The target was small ribosomal subunit protein bS6 from Tropheryma whipplei. The site, where a nanobody was modelled, covered a helix, the strands beside it and nearby loops.

Target: MLGSPLREYELLVSLGSEFEPEAESRVRSLFTPVEPEGVTVKHLDVLGIRKFAYEIKGRNDGVCVVVRFLANAGSIAEIGRQMRLTEDVIRTKLLRVGRK

Starting nanobody: EVQLVESGGGLVQAGGFLRLSCELRGSDADLLTMAWFRQAPGKEREFVAGMTVDGSTPEFVKGRFTISRDNAKSTVYLQMSSLKPEDTAIYFCARSDDMLFTESSPDFDYWGRGTQVTVSS

The predicted pose of the binder on its target:
Amino acid sequence: MLGSPLREYELLVSLGSEFEPEAESRVRSLFTPVEPEGVTVKHLDVLGIRKFAYEIKGRNDGVCVVVRFLANAGSIAEIGRQMRLTEDVIRTKLLRVGRK
Amino acid sequence: EVQLVESGGGLVQAGGFLRLSCELRGSDADLLTMAWFRQAPGKEREFVAGMTVDGSTPEFVKGRFTISRDNAKSTVYLQMSSLKPEDTAIYFCARSDDMLFTESSPDFDYWGRGTQVTVSS
């Protein structure tokens, strides 16, 4: 925590499409445990239901949410743990933003 | 840019022990979802061990070899024990940008060149 630089990330989260009405709140809850530790959510955008190119965990579509946030490396591991503990999340893709 | 560099392979007798290392290098050298795969000549590449970004491995995946990580060194290890001749293969380290666990090789975005493990009778 102390001395660790904050980094900007973009995370694409795909949830089961049955969770669309609660997509924002469900994804927000994945970040709630880590916000006191220095994670700052900058933007959270629900993109809506999207078809997958191929079946994932028995599903052909999912509700996609994009989160832009600041975090240190230790917080990334905890965010991953939160996603692993719920069956709502079908897949993710994590990108580190804007290194020039 | 991230490069995965395996080391620690070699010739070992059956029943022996070996520890493989995979160091990530470059500007994007963070450990994420990591796995080891192997491929023997004439065979398909197969999953050996893996872990999520938080260091967890599903119980049904655990086997004879133990995966571990050291985030400070950007390094993943494979502890191999009770080695058998059929363990002879090239062992590859891989990273996925998905934070969830996967055993599927197409889901891995970055691969090392591999390290040879040869187990003699």

All structures and outcomes here came from computation, and no affinity was measured. Numbering is sequential along each chain, not an antibody scheme. Every swap was made in the nanobody, and each design was compared with the working design, meaning the best so far.

Ser56→Tyr, Asp98→Leu, Met99→Trp and Leu100→Thr were predicted to weaken binding greatly. Met99 had nestled among target Leu11, Ile76, Ile79, Gly80 and Leu94, while Asp98 hydrogen-bonded to target Thr92. The variant could not be placed reliably, so crowding by tryptophan was only a possible cause.

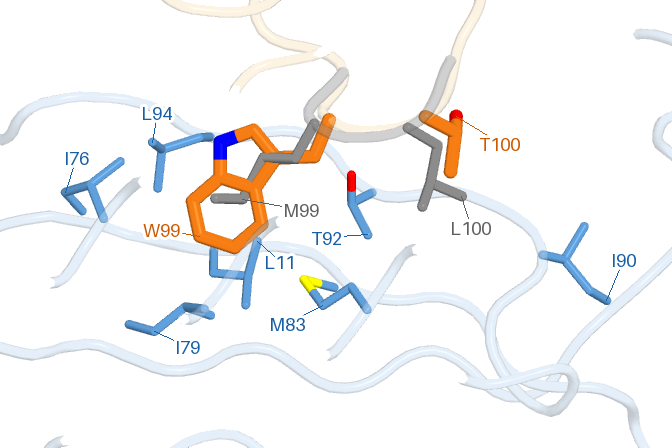
Met99→Trp and Leu100→Thr near target Leu11, Met83 and Leu94, with old side chains gray, new ones orange and target residues blue. These views use one predicted model apiece and draw its polar contacts as dashes; the text counts only contacts that most of the models share.

With Asp97→Arg and Leu100→Tyr, predicted affinity fell sharply. Leu100 had rested against target Met83, Val89 and Arg91. Tyrosine traded Arg91 for Arg84 and hydrogen-bonded to the target backbone, but neighbouring Asp98 lost both bonds to target Thr92, perhaps the greater cost.

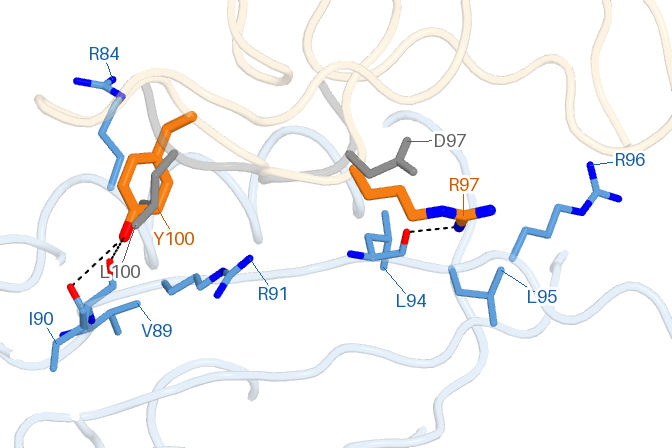
Leu100→Tyr and Asp97→Arg beside target Val89, Ile90 and Leu94.

Asp30→Asn, Asp97→Gln, Leu100→Gly and Asp107→Ser underperformed badly in silico. Neutralizing Asp30 removed a salt bridge to target Arg7, and glycine had no side chain to replace leucine's nonpolar contacts. Either loss could have mattered.

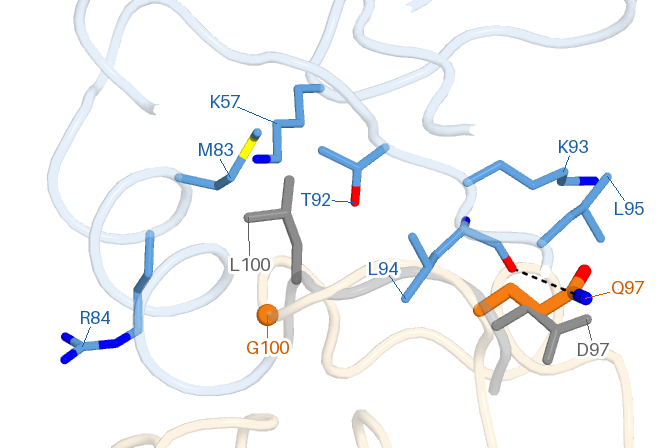
Asp97→Gln and Leu100→Gly with target Met83, Lys93 and Leu94.

Leu32→Asn and Asp54→Tyr were predicted to destabilize the complex severely. Leu32 had only grazed the target, whereas Asp54 had formed a salt bridge with target Arg84, which tyrosine cannot make. No dependable model emerged to check that explanation.

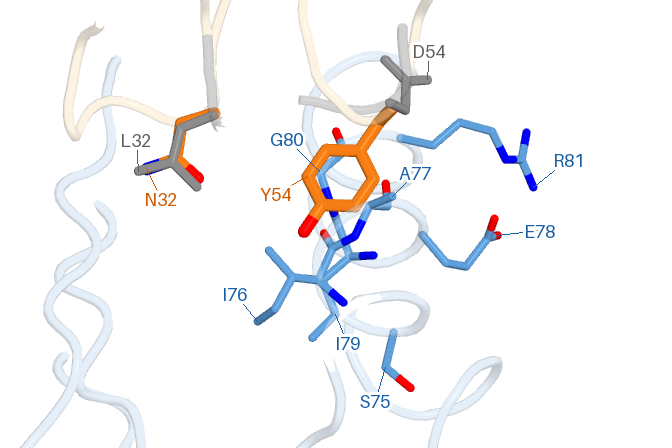
Asp54→Tyr and Leu32→Asn, overlaid on the earlier pose, near target Ala77 and Arg81.

Met99→Ser with Leu100→Asp also lowered predicted affinity steeply. The binding geometry became uncertain, but putting short polar groups where two hydrophobic side chains had met a largely nonpolar surface was a likely problem.

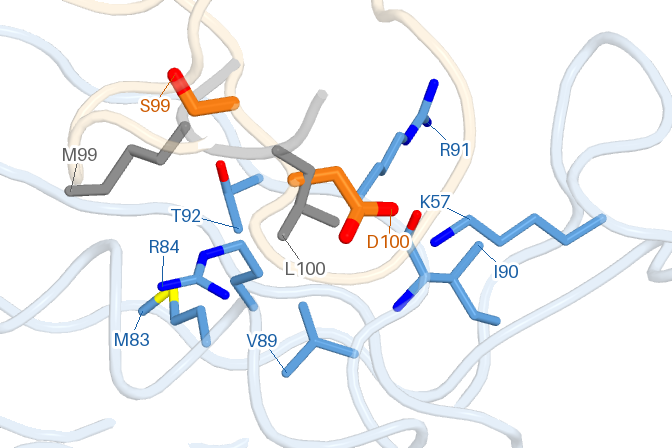
Met99→Ser and Leu100→Asp, overlaid on the earlier pose, near target Met83, Val89 and Thr92.

Asp97→Leu and Met99→Leu were predicted to strengthen binding, and this became the working design. Leu97 kept the main-chain hydrogen bond to target Leu94 and added packing against target Lys93, whose long aliphatic stem can suit a nonpolar neighbour. Leu99 retained target Leu11, Gly80 and Leu94 but no longer reached Ile76 or Ile79. Binder Pro106 also engaged target Tyr54. Neither swap could be credited alone.

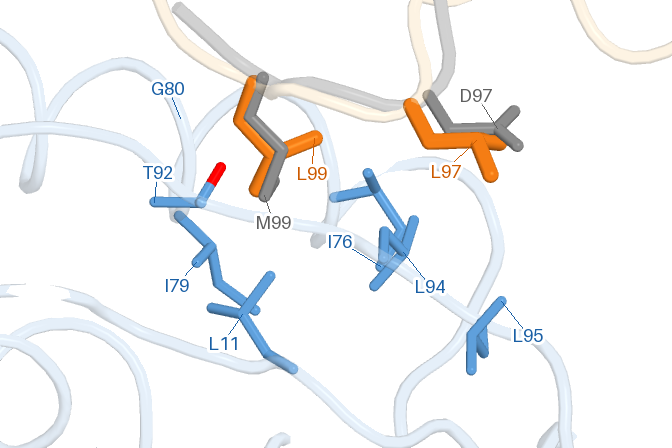
Met99→Leu and Asp97→Leu among target Leu11, Gly80 and Leu94.

Leu100→Trp, Pro106→Val and Asp107→Phe greatly underperformed the new working design in silico. No trustworthy placement was found. Tryptophan may have fitted poorly beside target Met83, and phenylalanine could not supply Asp107's hydrogen bond to target Tyr54.

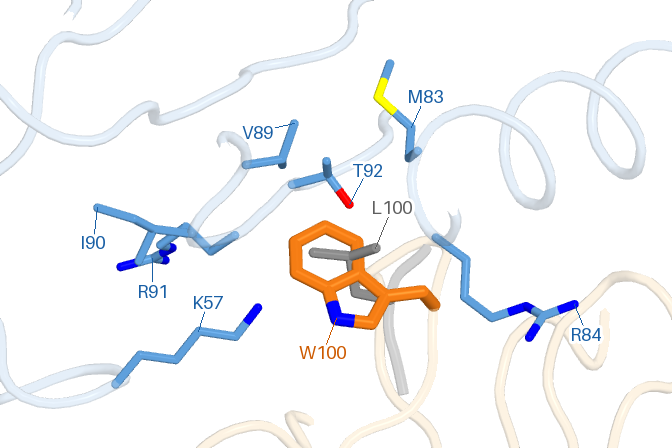
Leu100→Trp near target Met83, Arg84 and Val89.

After Ser27→Leu and Asp98→Glu, predicted affinity dropped far. Position 27 exchanged a hydrogen bond to target Arg99 for one to Arg96. Glu98 still touched target Thr92 but lost both hydrogen bonds to it, suggesting that the same charge on a longer side chain was not enough.

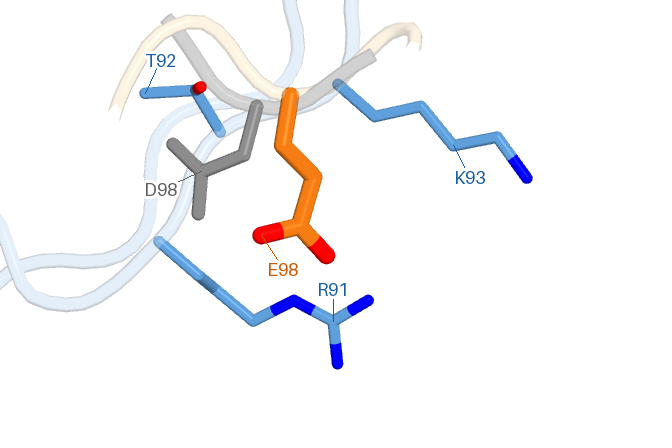
Asp98→Glu beside target Arg91, Thr92 and Lys93.

Ser27→Lys, Leu32→Phe, Leu97→Phe and Leu100→Ile were predicted to weaken binding substantially. Phe32 gained packing on target Ile76 and Leu94, but the other three positions let go of target Arg99, Lys93 and Arg84, respectively. Even leucine's isomer did not reproduce its fit at 100.

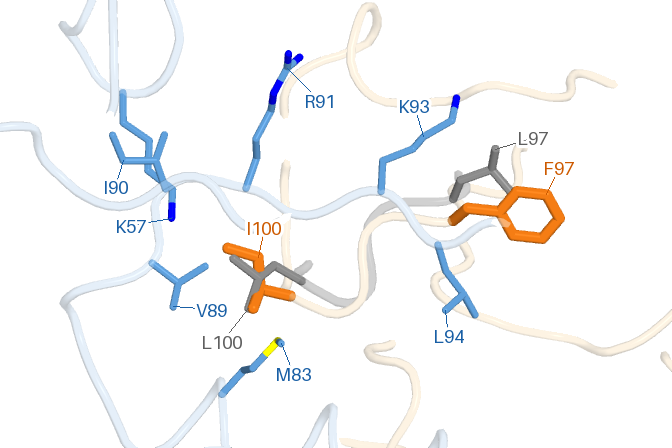
Leu100→Ile and Leu97→Phe with target Met83, Val89 and Lys93.

Asp28→Asn, Asp30→Tyr and Asp98→Thr strongly destabilized the modelled complex. Tyr30 lay against target Tyr9 in place of the salt bridge to target Arg7. Thr98 kept a hydrogen bond to the side chain of target Thr92 but lost the one to its backbone.

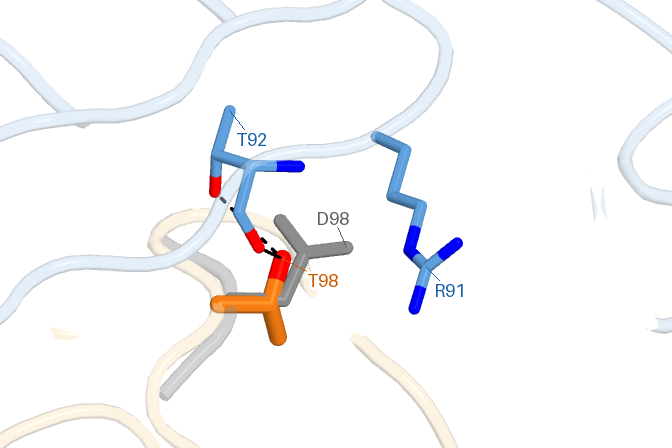
Asp98→Thr next to target Arg91 and Thr92.

With Ala29→Ile, Thr102→Pro and Pro106→Arg, predicted affinity rose, and all three were carried forward. Alanine had made no lasting contact, while Ile29 reached target Leu94, Leu95 and Arg96, a plausible source of the gain. Binder Asp28 also engaged that arginine, although Asp30 lost its salt bridge. Pro102 stayed off the interface, and Arg106 still leaned on target Tyr54.

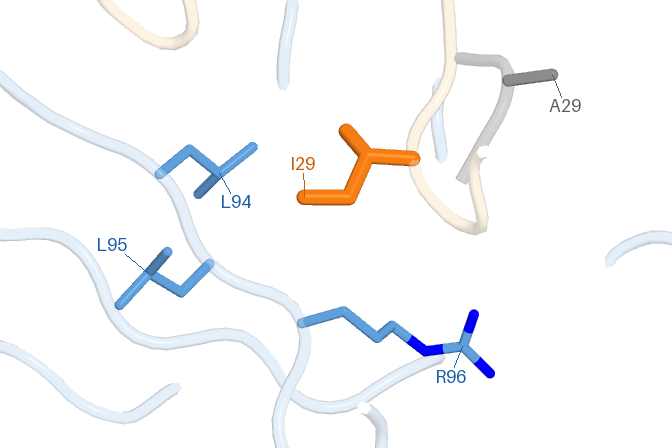
Ala29→Ile by target Leu94, Leu95 and Arg96, with the old binder overlaid on the new pose.

Asp30→Gln, Val53→Ile, Phe101→Tyr and Asp107→Asn underperformed by a wide margin in silico. The swapped residues explained little, since their contacts held and Ile53 added target Ile76. The losses lay elsewhere, including Ile29 on target Leu95 and Leu99 on target Leu94.

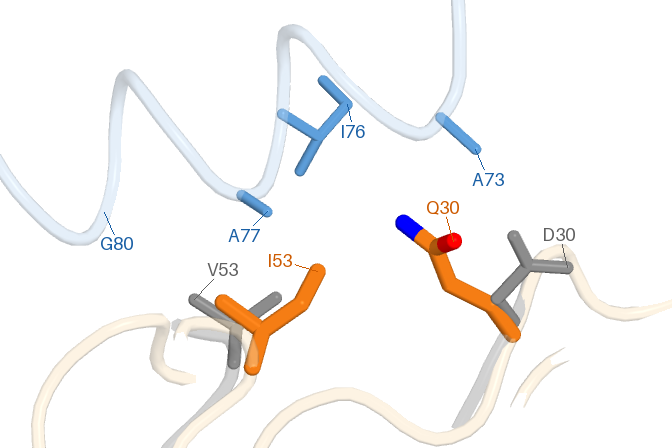
Val53→Ile and Asp30→Gln near target Ala73, Ile76 and Ala77.

Leu99→Phe and Asp107→Ser were predicted to destabilize the complex markedly. The ring reached further than leucine, adding target Ile76, Ile79 and Met83, while Ser107 kept the hydrogen bond to target Tyr54 without the packing. Binder Asp28 and Ile29 lost contacts, so the extra bulk may have shifted the nanobody.

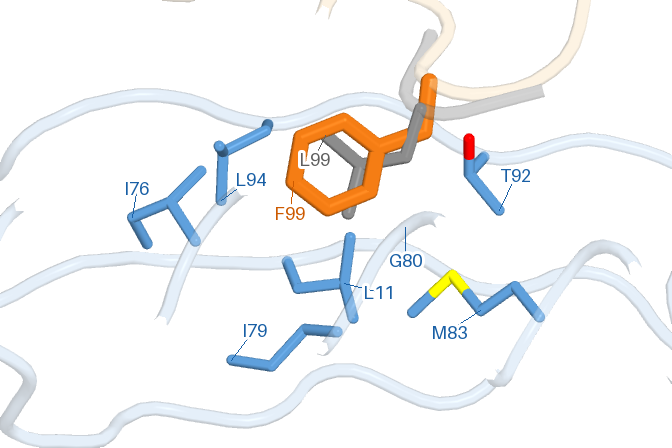
Leu99→Phe among target Leu11, Ile76, Ile79 and Met83.

For Asp28→Glu, Leu97→Ile, Asp98→Thr and Arg106→Val, computed affinity fell heavily. Ile97 added target Leu95, but Thr98 made neither hydrogen bond to target Thr92, and Ile29 came away from the target. Those losses probably outweighed the addition.

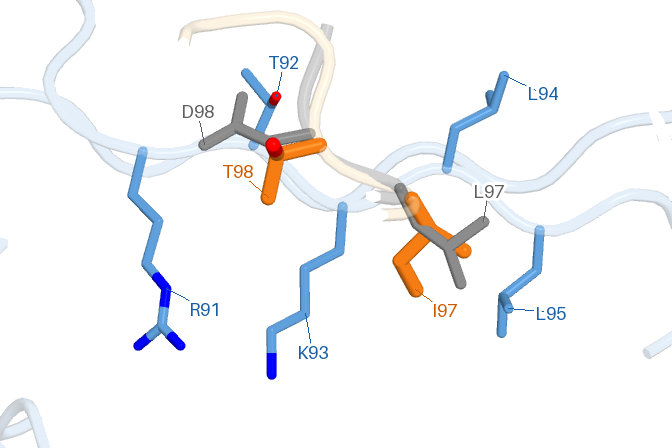
Leu97→Ile and Asp98→Thr along target Thr92, Lys93 and Leu95.

Val53→Thr, Asp54→Asn, Leu97→Trp and Arg106→Ile were predicted to weaken binding a great deal. Three of the positions kept their contacts, but Asn54 reduced the salt bridge with target Arg84 to a hydrogen bond, hinting that the charge mattered. Binder Leu99 and Leu100 each shed a contact too.

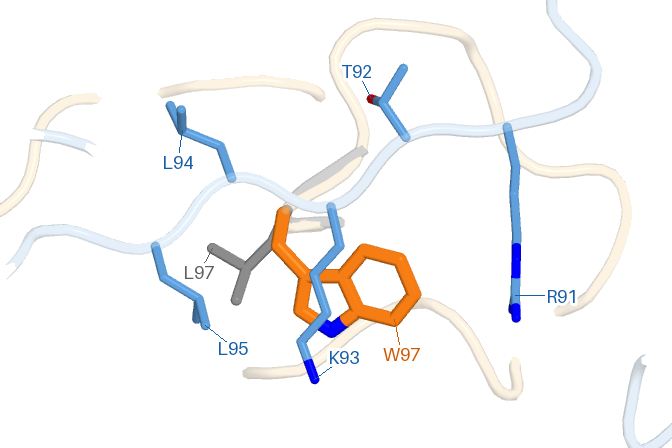
Leu97→Trp beside target Lys93 and Leu94.

Leu97→Thr, Asp98→Gln, Arg106→Ile and Asp109→Glu underperformed severely in silico. Target Lys93 lost both Leu97's packing and Asp109's salt bridge, and Gln98 hydrogen-bonded only to the backbone of target Thr92. Longer replacements again seemed poor stand-ins for aspartate.

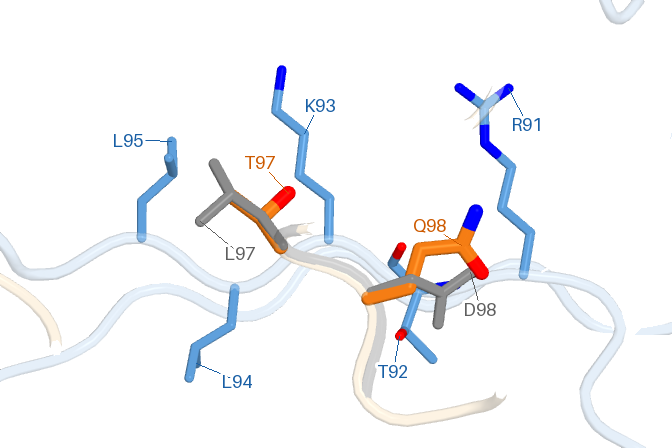
Asp98→Gln and Leu97→Thr with target Thr92 and Lys93.

Leu32→Val, Ser96→Thr, Phe101→Met and Glu103→Thr were predicted to stabilize the complex and were kept. None of the new residues touched the target consistently, and positions 32 and 103 gave up target Leu94 and Lys57. Unchanged Leu31, however, settled against target Tyr9, Ile76 and Leu94, so the benefit may have come indirectly through loop shape.

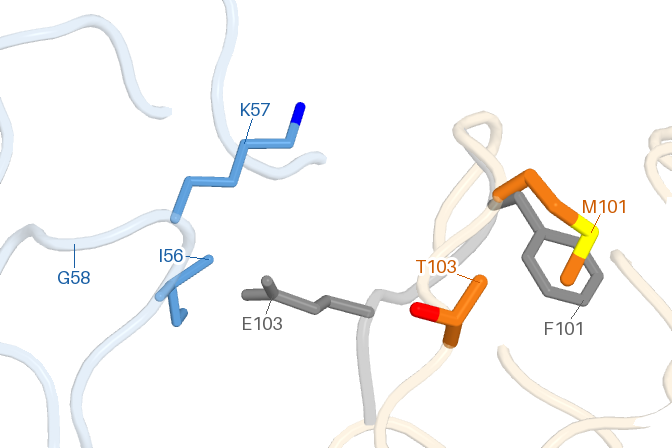
Glu103→Thr and Phe101→Met near target Ile56, Lys57 and Gly58.

That design was the best overall, with a confidently modelled interface, and it far outperformed the start in silico. It carried Ala29→Ile, Leu32→Val, Ser96→Thr, Asp97→Leu, Met99→Leu, Phe101→Met, Thr102→Pro, Glu103→Thr and Pro106→Arg.

Final nanobody: EVQLVESGGGLVQAGGFLRLSCELRGSDIDLVTMAWFRQAPGKEREFVAGMTVDGSTPEFVKGRFTISRDNAKSTVYLQMSSLKPEDTAIYFCARTLDLLMPTSSRDFDYWGRGTQVTVSS

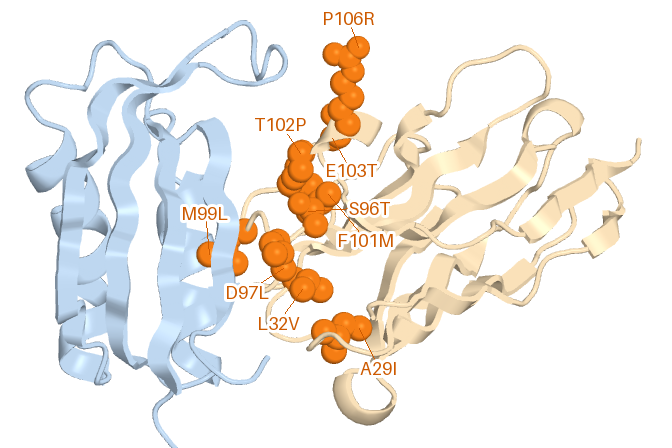
The final complex, with the target pale blue, the binder pale orange and side chains that differ from the start as orange spheres.

Because swaps always came in groups, the preferences at single positions were inferences. The predictions favored an interface carried by CDR3 positions 97 to 100. Leu97 covered target Lys93 while its backbone paired with target Leu94, and a short Asp98 hydrogen-bonded twice to target Thr92. Medium-sized aliphatic side chains suited the next two positions, with Leu99 between the target's helix and strands and Leu100 against target Met83 and Val89.

Around that core, the predictions favored nonpolar residues at binder positions 31 and 53 near target Ile76, an acid at 54 facing target Arg84, and packing plus hydrogen bonding from 106 and 107 to target Tyr54. They argued against aromatic or small polar residues at 99 and 100, against replacing Asp98 or Asp54, and against gaining new contacts at the expense of those hydrogen bonds and that salt bridge.